The target is a carboxymuconolactone decarboxylase family protein from an unclassified Pseudomonas.

Target sequence: MSASMDTGREHQNRYPQKFTELNDNVLFGDMWTRTELKPRECSLATVVAMVAMYRLEQLLFDLKRALDNGLCVDELAEVITHLAFYSGWPTAASALNFLSELQACLPIRQE

Starting antibody Fv, each chain numbered sequentially: VH: EVQLVESGGGLIQPGGSLRLSCVVSGFTFSDYKMSWIRQAPGKGLEWVSVIYVRGDTYYADSVKGRFTISRDSSQNTLYLQMNSLRAEDTAVYYCARELGGLNAWGQGTLVTVSS VL: DIQMTQSPSPLSASVGDRVTITCQASQDIYAFLNWYQQKPGKAPKLLIHDASRLRAGVPSRFSGSGSGTDFTFTISSLQPEDIATYYCQQSLPPPSTFGGGTKVEIK

Predicted structure:
Amino acid sequence: MSASMDTGREHQNRYPQKFTELNDNVLFGDMWTRTELKPRECSLATVVAMVAMYRLEQLLFDLKRALDNGLCVDELAEVITHLAFYSGWPTAASALNFLSELQACLPIRQE
Amino acid sequence: EVQLVESGGGLIQPGGSLRLSCVVSGFTFSDYKMSWIRQAPGKGLEWVSVIYVRGDTYYADSVKGRFTISRDSSQNTLYLQMNSLRAEDTAVYYCARELGGLNAWGQGTLVTVSS
Amino acid sequence: DIQMTQSPSPLSASVGDRVTITCQASQDIYAFLNWYQQKPGKAPKLLIHDASRLRAGVPSRFSGSGSGTDFTFTISSLQPEDIATYYCQQSLPPPSTFGGGTKVEIK
């Protein structure tokens, strides 16, 4: 096995090296740092895509990133509710459960 | 190029006050969650404070009531007002930007609280 | 506040060794955990976010895993440039907390 294959790294073992390189260097290293969209807008688009396509395995991470990037729980709830009428009630209901789970982690506001 | 530059550190007596500044460039400051982290000499990292994009602020218990995080987006500057300083506040203070973790850090400014 | 317990501290290993560092949270933090590398006299550098996601440009010998309360950071083949102190950090809920750090040395 070449030195470029990390035996302790699950993601490399599952993917071609080029796919991993593009994911790490282009998606996370470039697309999220571009200025044509604000981080808030990138997060909104990502959450919409994950909910609409019923790809909820990663949704908790994307919701947390959305909060970090300036979306709030009320805005995310509104987006998910809107999507129920276009992408189906089950995916929206499941997404609201993840949002509630994240909301339970939010602190009491400090002054 | 993303840069964060801390300043305002120095030697101060217990009970004194200092204001740290972090001037940022290479990104739109108001779009990102920002934090202060400190490290006492020879010790580990300690999170101090955070300001969220929407303006909410949080503090470590050890500094609550004495330190205030704030920002001036027109000046691209993050502040840490430190009052009632104690010897245990002696540390290098870093500012850092949140984007998938604390992905950009300044080089730090030393605050020494000593008689 | 959430306590983050990191071990071992310190750690000595030879070039080429597999190095494993663990981090345990005092309560469930899902996968909201980051890993940082700090070399002497320098600011920390983010290596891994959200337990297992490598930051762009981080060498593939670094990896992370875990969820809930138990997290693992691995260097598959230690290189001389990996001598540093490594910290875990829980990133939600505030207040955020760091582990005590693991200094990795060449023996």

All structures and binding outcomes here are computed predictions, not experimental measurements.

## Light-chain Y30V + P94E

Light-chain Y30V + P94E is worth a look, because it is predicted to improve binding over the starting design. In CDR-L1, valine keeps the tyrosine's contact with target L60 but gives up C105. In CDR-L3, position 94 trades packing against target P107 for a backbone-to-backbone hydrogen bond with C105, which proline, lacking an amide hydrogen, cannot donate. Either replacement may contribute, and both enter the current lead.

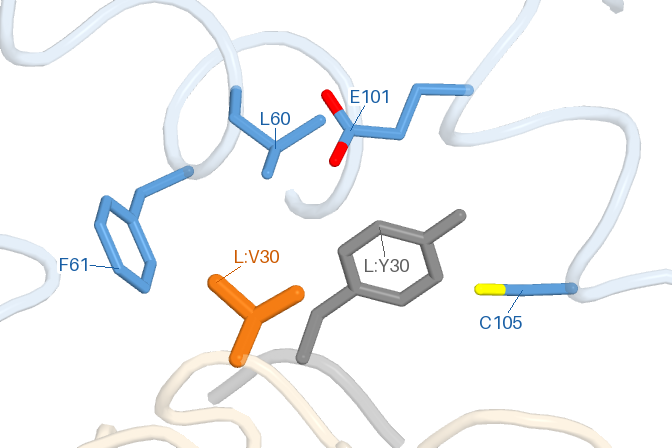
Light-chain Y30V near target L60 and C105, with the old side chain gray, the new one orange and target residues blue. In every panel, a dashed line is a polar contact in that particular model; the discussion ignores those that don't recur across predictions.

## Light-chain R53N

Against the current lead, light-chain R53N computes as positive for binding. The CDR-L2 arginine lies against target F28 but close to the positive R65. Neutral asparagine keeps the F28 contact and probably relieves repulsion, while neighboring light-chain L54 gains a backbone hydrogen bond to target D24. The replacement is kept.

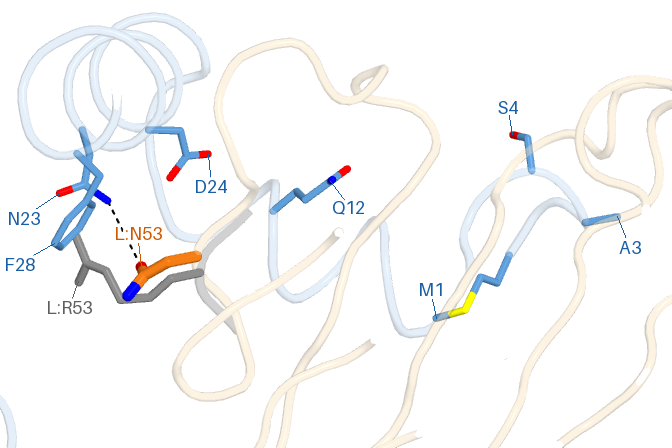
Light-chain R53N near target D24 and F28.

## Heavy-chain K33W + light-chain V30L

With heavy-chain K33W + light-chain V30L, predicted binding deteriorates sharply, and no reliable pose emerges. Tryptophan cannot reproduce the CDR-H1 lysine's salt bridge to target D68, a plausible cause, but the larger leucine beside target L60 is not tested separately. Neither is kept.

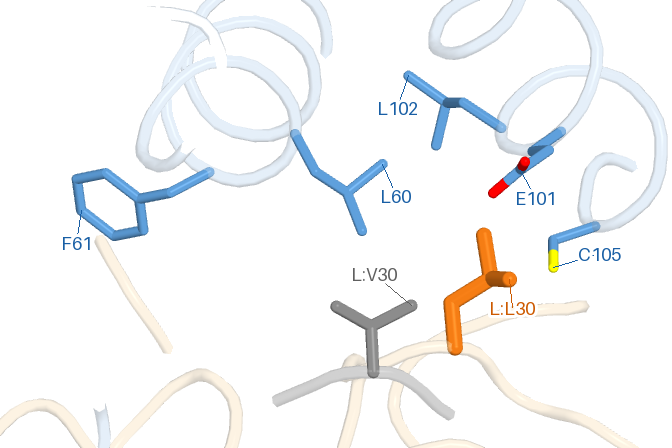
Light-chain V30L near target L60 and F61.

## Light-chain N53S + E94P

Light-chain N53S + E94P merits attention because it is predicted to impair binding severely. The short serine no longer reaches target F28, and proline exchanges the hydrogen bond to target C105 for contact with P107. Either loss could matter, and the current lead stands.

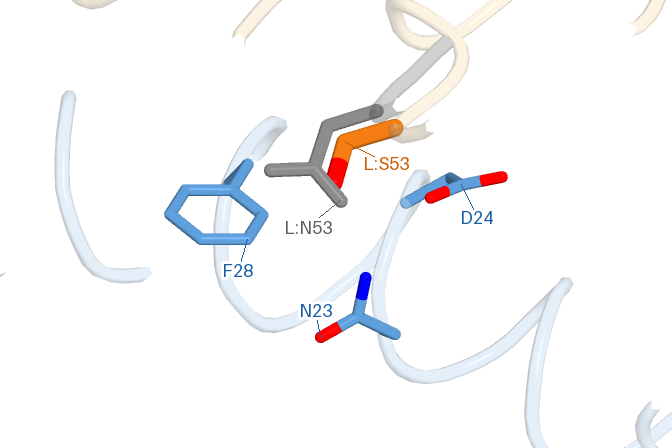
Light-chain N53S near target D24 and F28.

## Heavy-chain Y52H

The computed outcome of heavy-chain Y52H is strongly negative for binding. The CDR-H2 tyrosine rests on target L67, whereas the smaller, more polar histidine finds no stable partner and the pose shifts. The larger ring seems to help seat the antibody, and it stays.

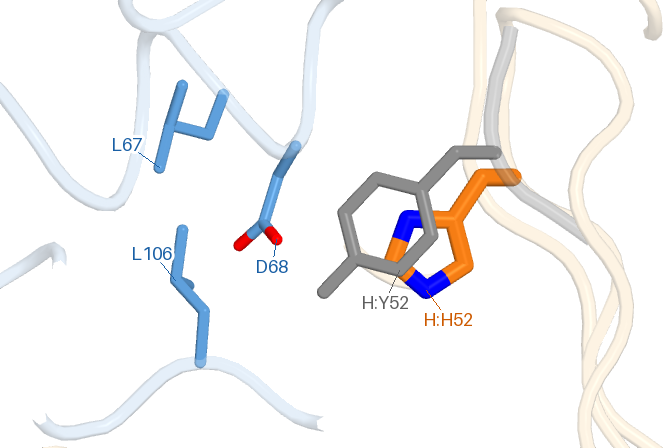
Heavy-chain Y52H near target L67 and D68.

## Light-chain F32Y + L54I

With light-chain F32Y + L54I, predicted binding falls below the current lead. Tyrosine preserves the CDR-L1 contacts with target L60, F61 and K64 and adds a hydrogen bond to the L60 backbone. Isoleucine, however, loses the hydrogen bond to target D24, and light-chain N53 leaves F28. These losses may outweigh the new bond, though neither replacement is isolated. Both are dropped.

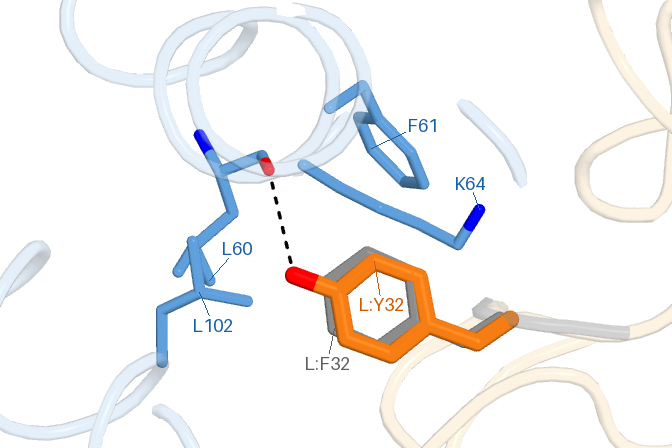
Light-chain F32Y near target L60, F61 and K64.

## Heavy-chain V53L

Heavy-chain V53L is of interest because it is expected to weaken binding. The CDR-H2 valine touches target G70, and leucine reaches N69 as well, but heavy-chain D31 loses target P39. The longer side chain may displace neighboring contacts, so valine stays.

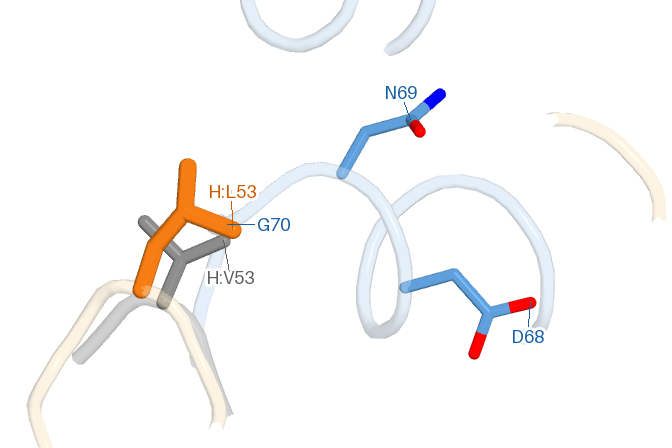
Heavy-chain V53L near target N69 and G70.

## Heavy-chain Y32I

Compared with the current lead, heavy-chain Y32I computes as negative for binding. The CDR-H1 tyrosine lies against target P39, a favorable pairing of aromatic and proline rings. Isoleucine holds no lasting contact, and heavy-chain D31 also leaves P39, suggesting that the tyrosine supports its surroundings. It is retained.

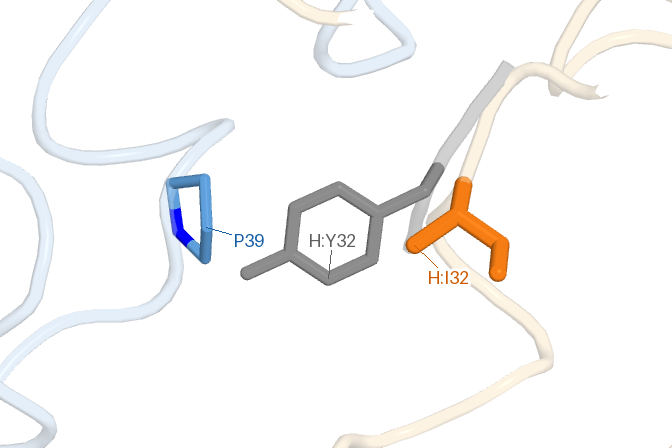
Heavy-chain Y32I near target P39.

## Heavy-chain E98G

With heavy-chain E98G, modelled binding declines. The CDR-H3 glutamate forms a salt bridge with target K64 and touches the similarly charged D68. Glycine removes both contacts and may loosen the loop, apparently costing more than any relief of repulsion returns. Glutamate stays.

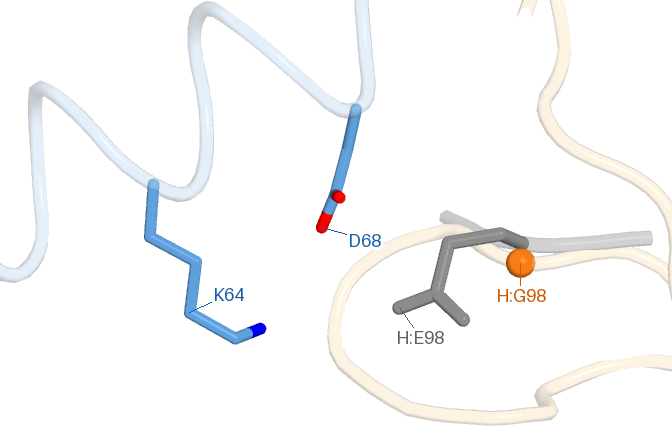
Heavy-chain E98G near target K64 and D68.

## Light-chain E94I

Light-chain E94I is worth a look, because it leaves predicted binding about the same. Isoleucine keeps the backbone hydrogen bond with target C105 and adds contacts with L106 and P107, while heavy-chain Y58 loses L106. The backbone thus seems more important here than the charge. The current lead is unchanged.

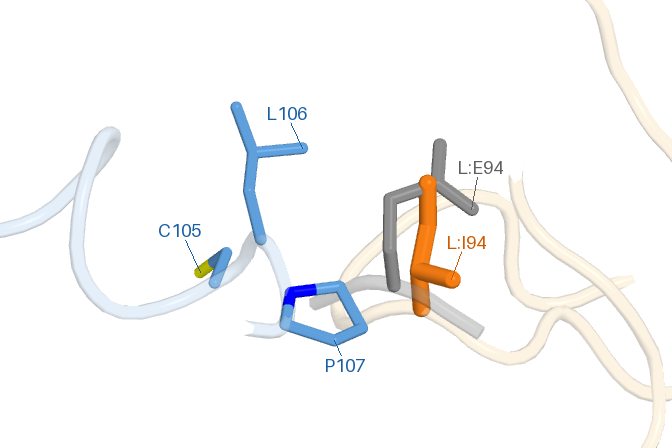
Light-chain E94I near target C105, L106 and P107.

## Light-chain L92I

The computed effect of light-chain L92I on binding is strongly negative. The CDR-L3 leucine spans target K64 and C105, but its isomer touches only K64. The pose shifts, and CDR-L2 loses contacts with target F28 and D24. Branching closer to the backbone probably fits poorly here, and leucine remains.

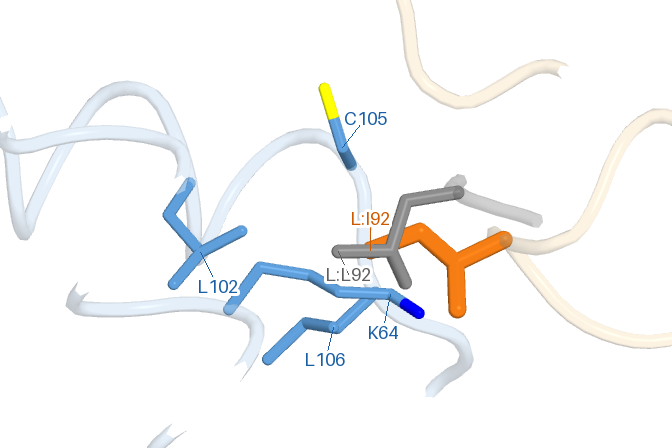
Light-chain L92I near target K64 and C105.

## Heavy-chain Y52M + light-chain L54Y

With heavy-chain Y52M + light-chain L54Y, predicted binding deteriorates. Methionine only grazes target L67 and D68, while the new tyrosine abandons target D24 for N13 and R14 in a shifted pose. Both replacements give up an established contact, so the cost cannot be assigned to one. Neither is kept.

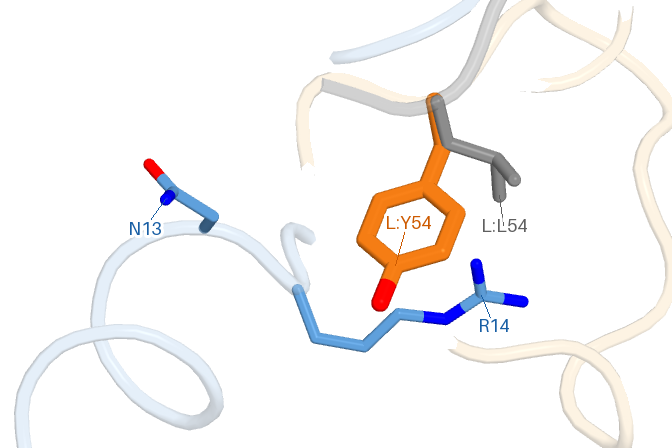
Light-chain L54Y near target N13 and R14, with the old binder laid onto the new pose.

## Light-chain E94P

Light-chain E94P deserves a look alone, because it is predicted to impair binding. Proline regains target P107 but forfeits the hydrogen bond to C105, and light-chain L92 loses C105 too. Together with the tolerated isoleucine, this points to a need for a backbone amide hydrogen. The milder decline than with N53S + E94P suggests that serine carries its own cost. Glutamate stays.

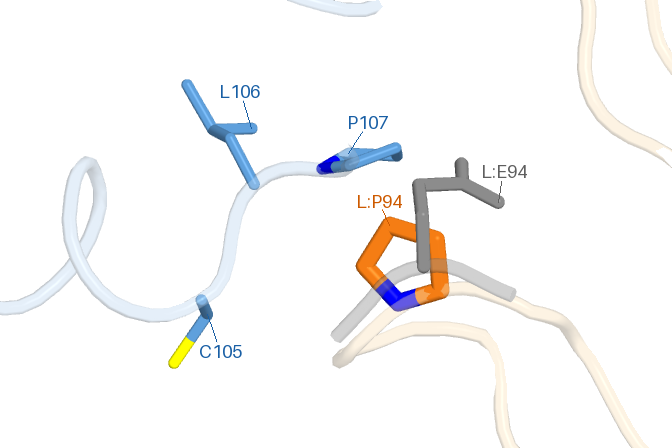
Light-chain E94P near target C105 and P107.

## Light-chain V30W

Against the current lead, light-chain V30W computes as roughly flat for binding. Tryptophan keeps target L60 and adds C105, much like the original tyrosine. The position evidently has room for bulk without rewarding it, which casts more suspicion on heavy-chain K33W in the earlier pair. Valine is retained.

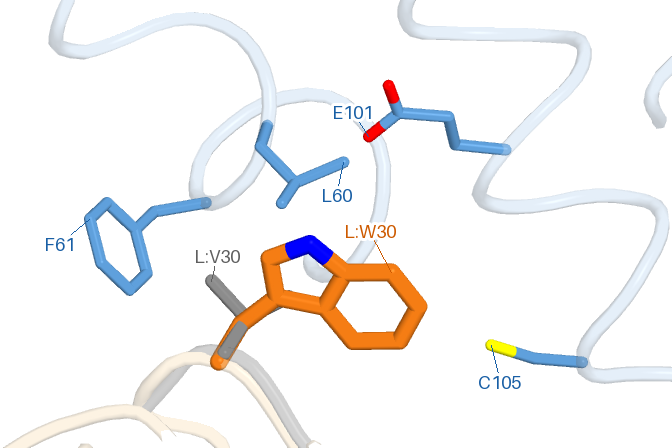
Light-chain V30W near target L60 and C105.

## Light-chain D50A

With light-chain D50A, predicted binding drops steeply, and the variant has no dependable pose. The CDR-L2 aspartate touches target F61, which hardly explains so large an effect. Its charge may help offset the target's nearby R65. Aspartate stays.

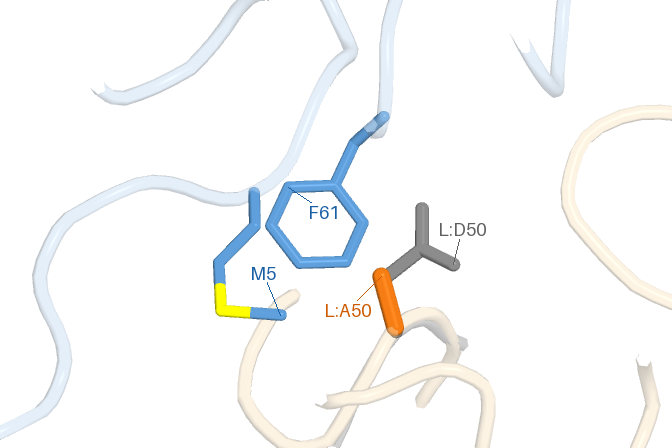
Light-chain D50A near target M5 and F61.

## Light-chain A31V

Light-chain A31V is notable because it is expected to weaken binding. The CDR-L1 alanine sits against target F61, whereas valine touches M5 instead, and light-chain F32 also loses F61. The branched side chain probably crowds this ring, so alanine is kept.

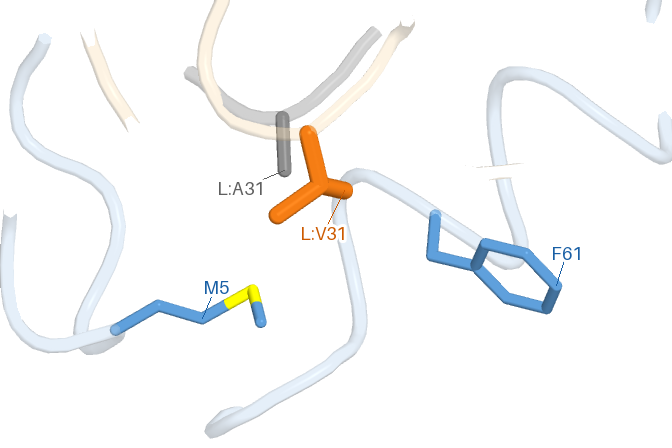
Light-chain A31V near target M5 and F61.

## Heavy-chain G100L

Compared with the current lead, heavy-chain G100L computes as positive for binding. The CDR-H3 glycine only brushes target R65, while leucine contacts both F28 and R65, probably filling vacant space. Light-chain N53 gains a hydrogen bond to target D24, although heavy-chain R54 loses one to target G70 and light-chain D50 leaves F61. The replacement is kept.

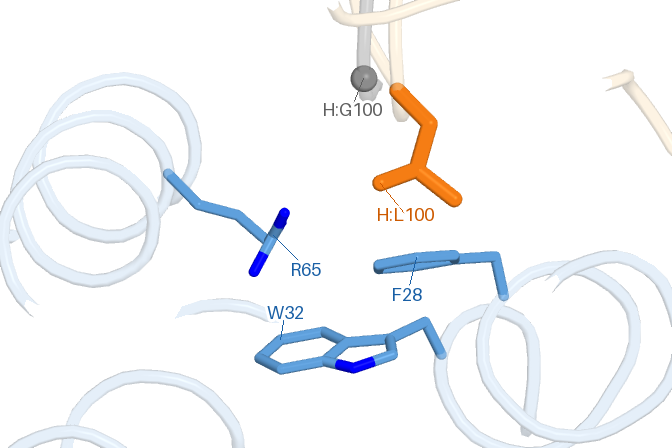
Heavy-chain G100L near target F28, W32 and R65.

## What the predictions favor

The best design combines light-chain Y30V + R53N + P94E with heavy-chain G100L. Its modelled interface is confident, and it is predicted to bind far better than the start.

Final sequence: VH: EVQLVESGGGLIQPGGSLRLSCVVSGFTFSDYKMSWIRQAPGKGLEWVSVIYVRGDTYYADSVKGRFTISRDSSQNTLYLQMNSLRAEDTAVYYCARELLGLNAWGQGTLVTVSS VL: DIQMTQSPSPLSASVGDRVTITCQASQDIVAFLNWYQQKPGKAPKLLIHDASNLRAGVPSRFSGSGSGTDFTFTISSLQPEDIATYYCQQSLPEPSTFGGGTKVEIK

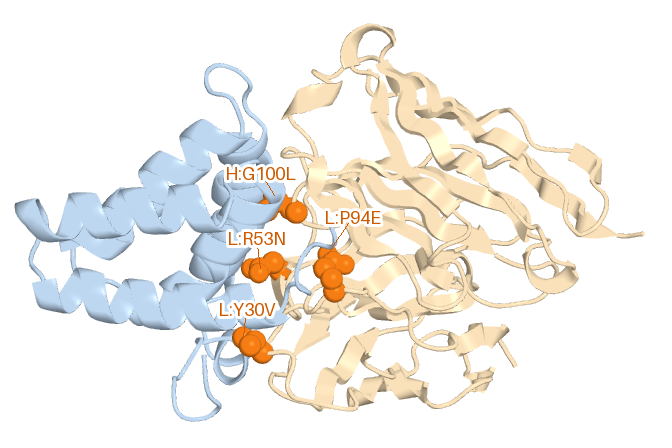
The final complex, with the target pale blue, the binder pale orange and side chains that differ from the start as orange spheres.

On the light chain, the predictions favor a small A31 and an aromatic F32 against target F61, leucine at 92 across target K64 and C105, and a residue at 94 that can donate a backbone hydrogen bond to C105. Near target F28 and R65, they favor neutral N53 and acidic D50, which forms a salt bridge with R65 in the final model. Light-chain position 30 tolerates both valine and tryptophan.

On the heavy chain, they favor leucine at 100 against target F28, tyrosines at 32 and 52 against target P39 and L67, and compact V53 beside target G70. E98 is preferred to glycine, although its salt bridge to target K64 is absent from the final model. Heavy-chain K33, R54 and D56 pair with target D68, E75 and R109, but none is tested alone.

The predictions argue against positive charge beside target R65, proline at light-chain 94, early branching at light-chain 31 or 92, and removal of the light-chain D50 carboxylate or the two heavy-chain tyrosine rings. Added bulk appears useful where it fills a gap, and costly where it displaces a neighbor's contact.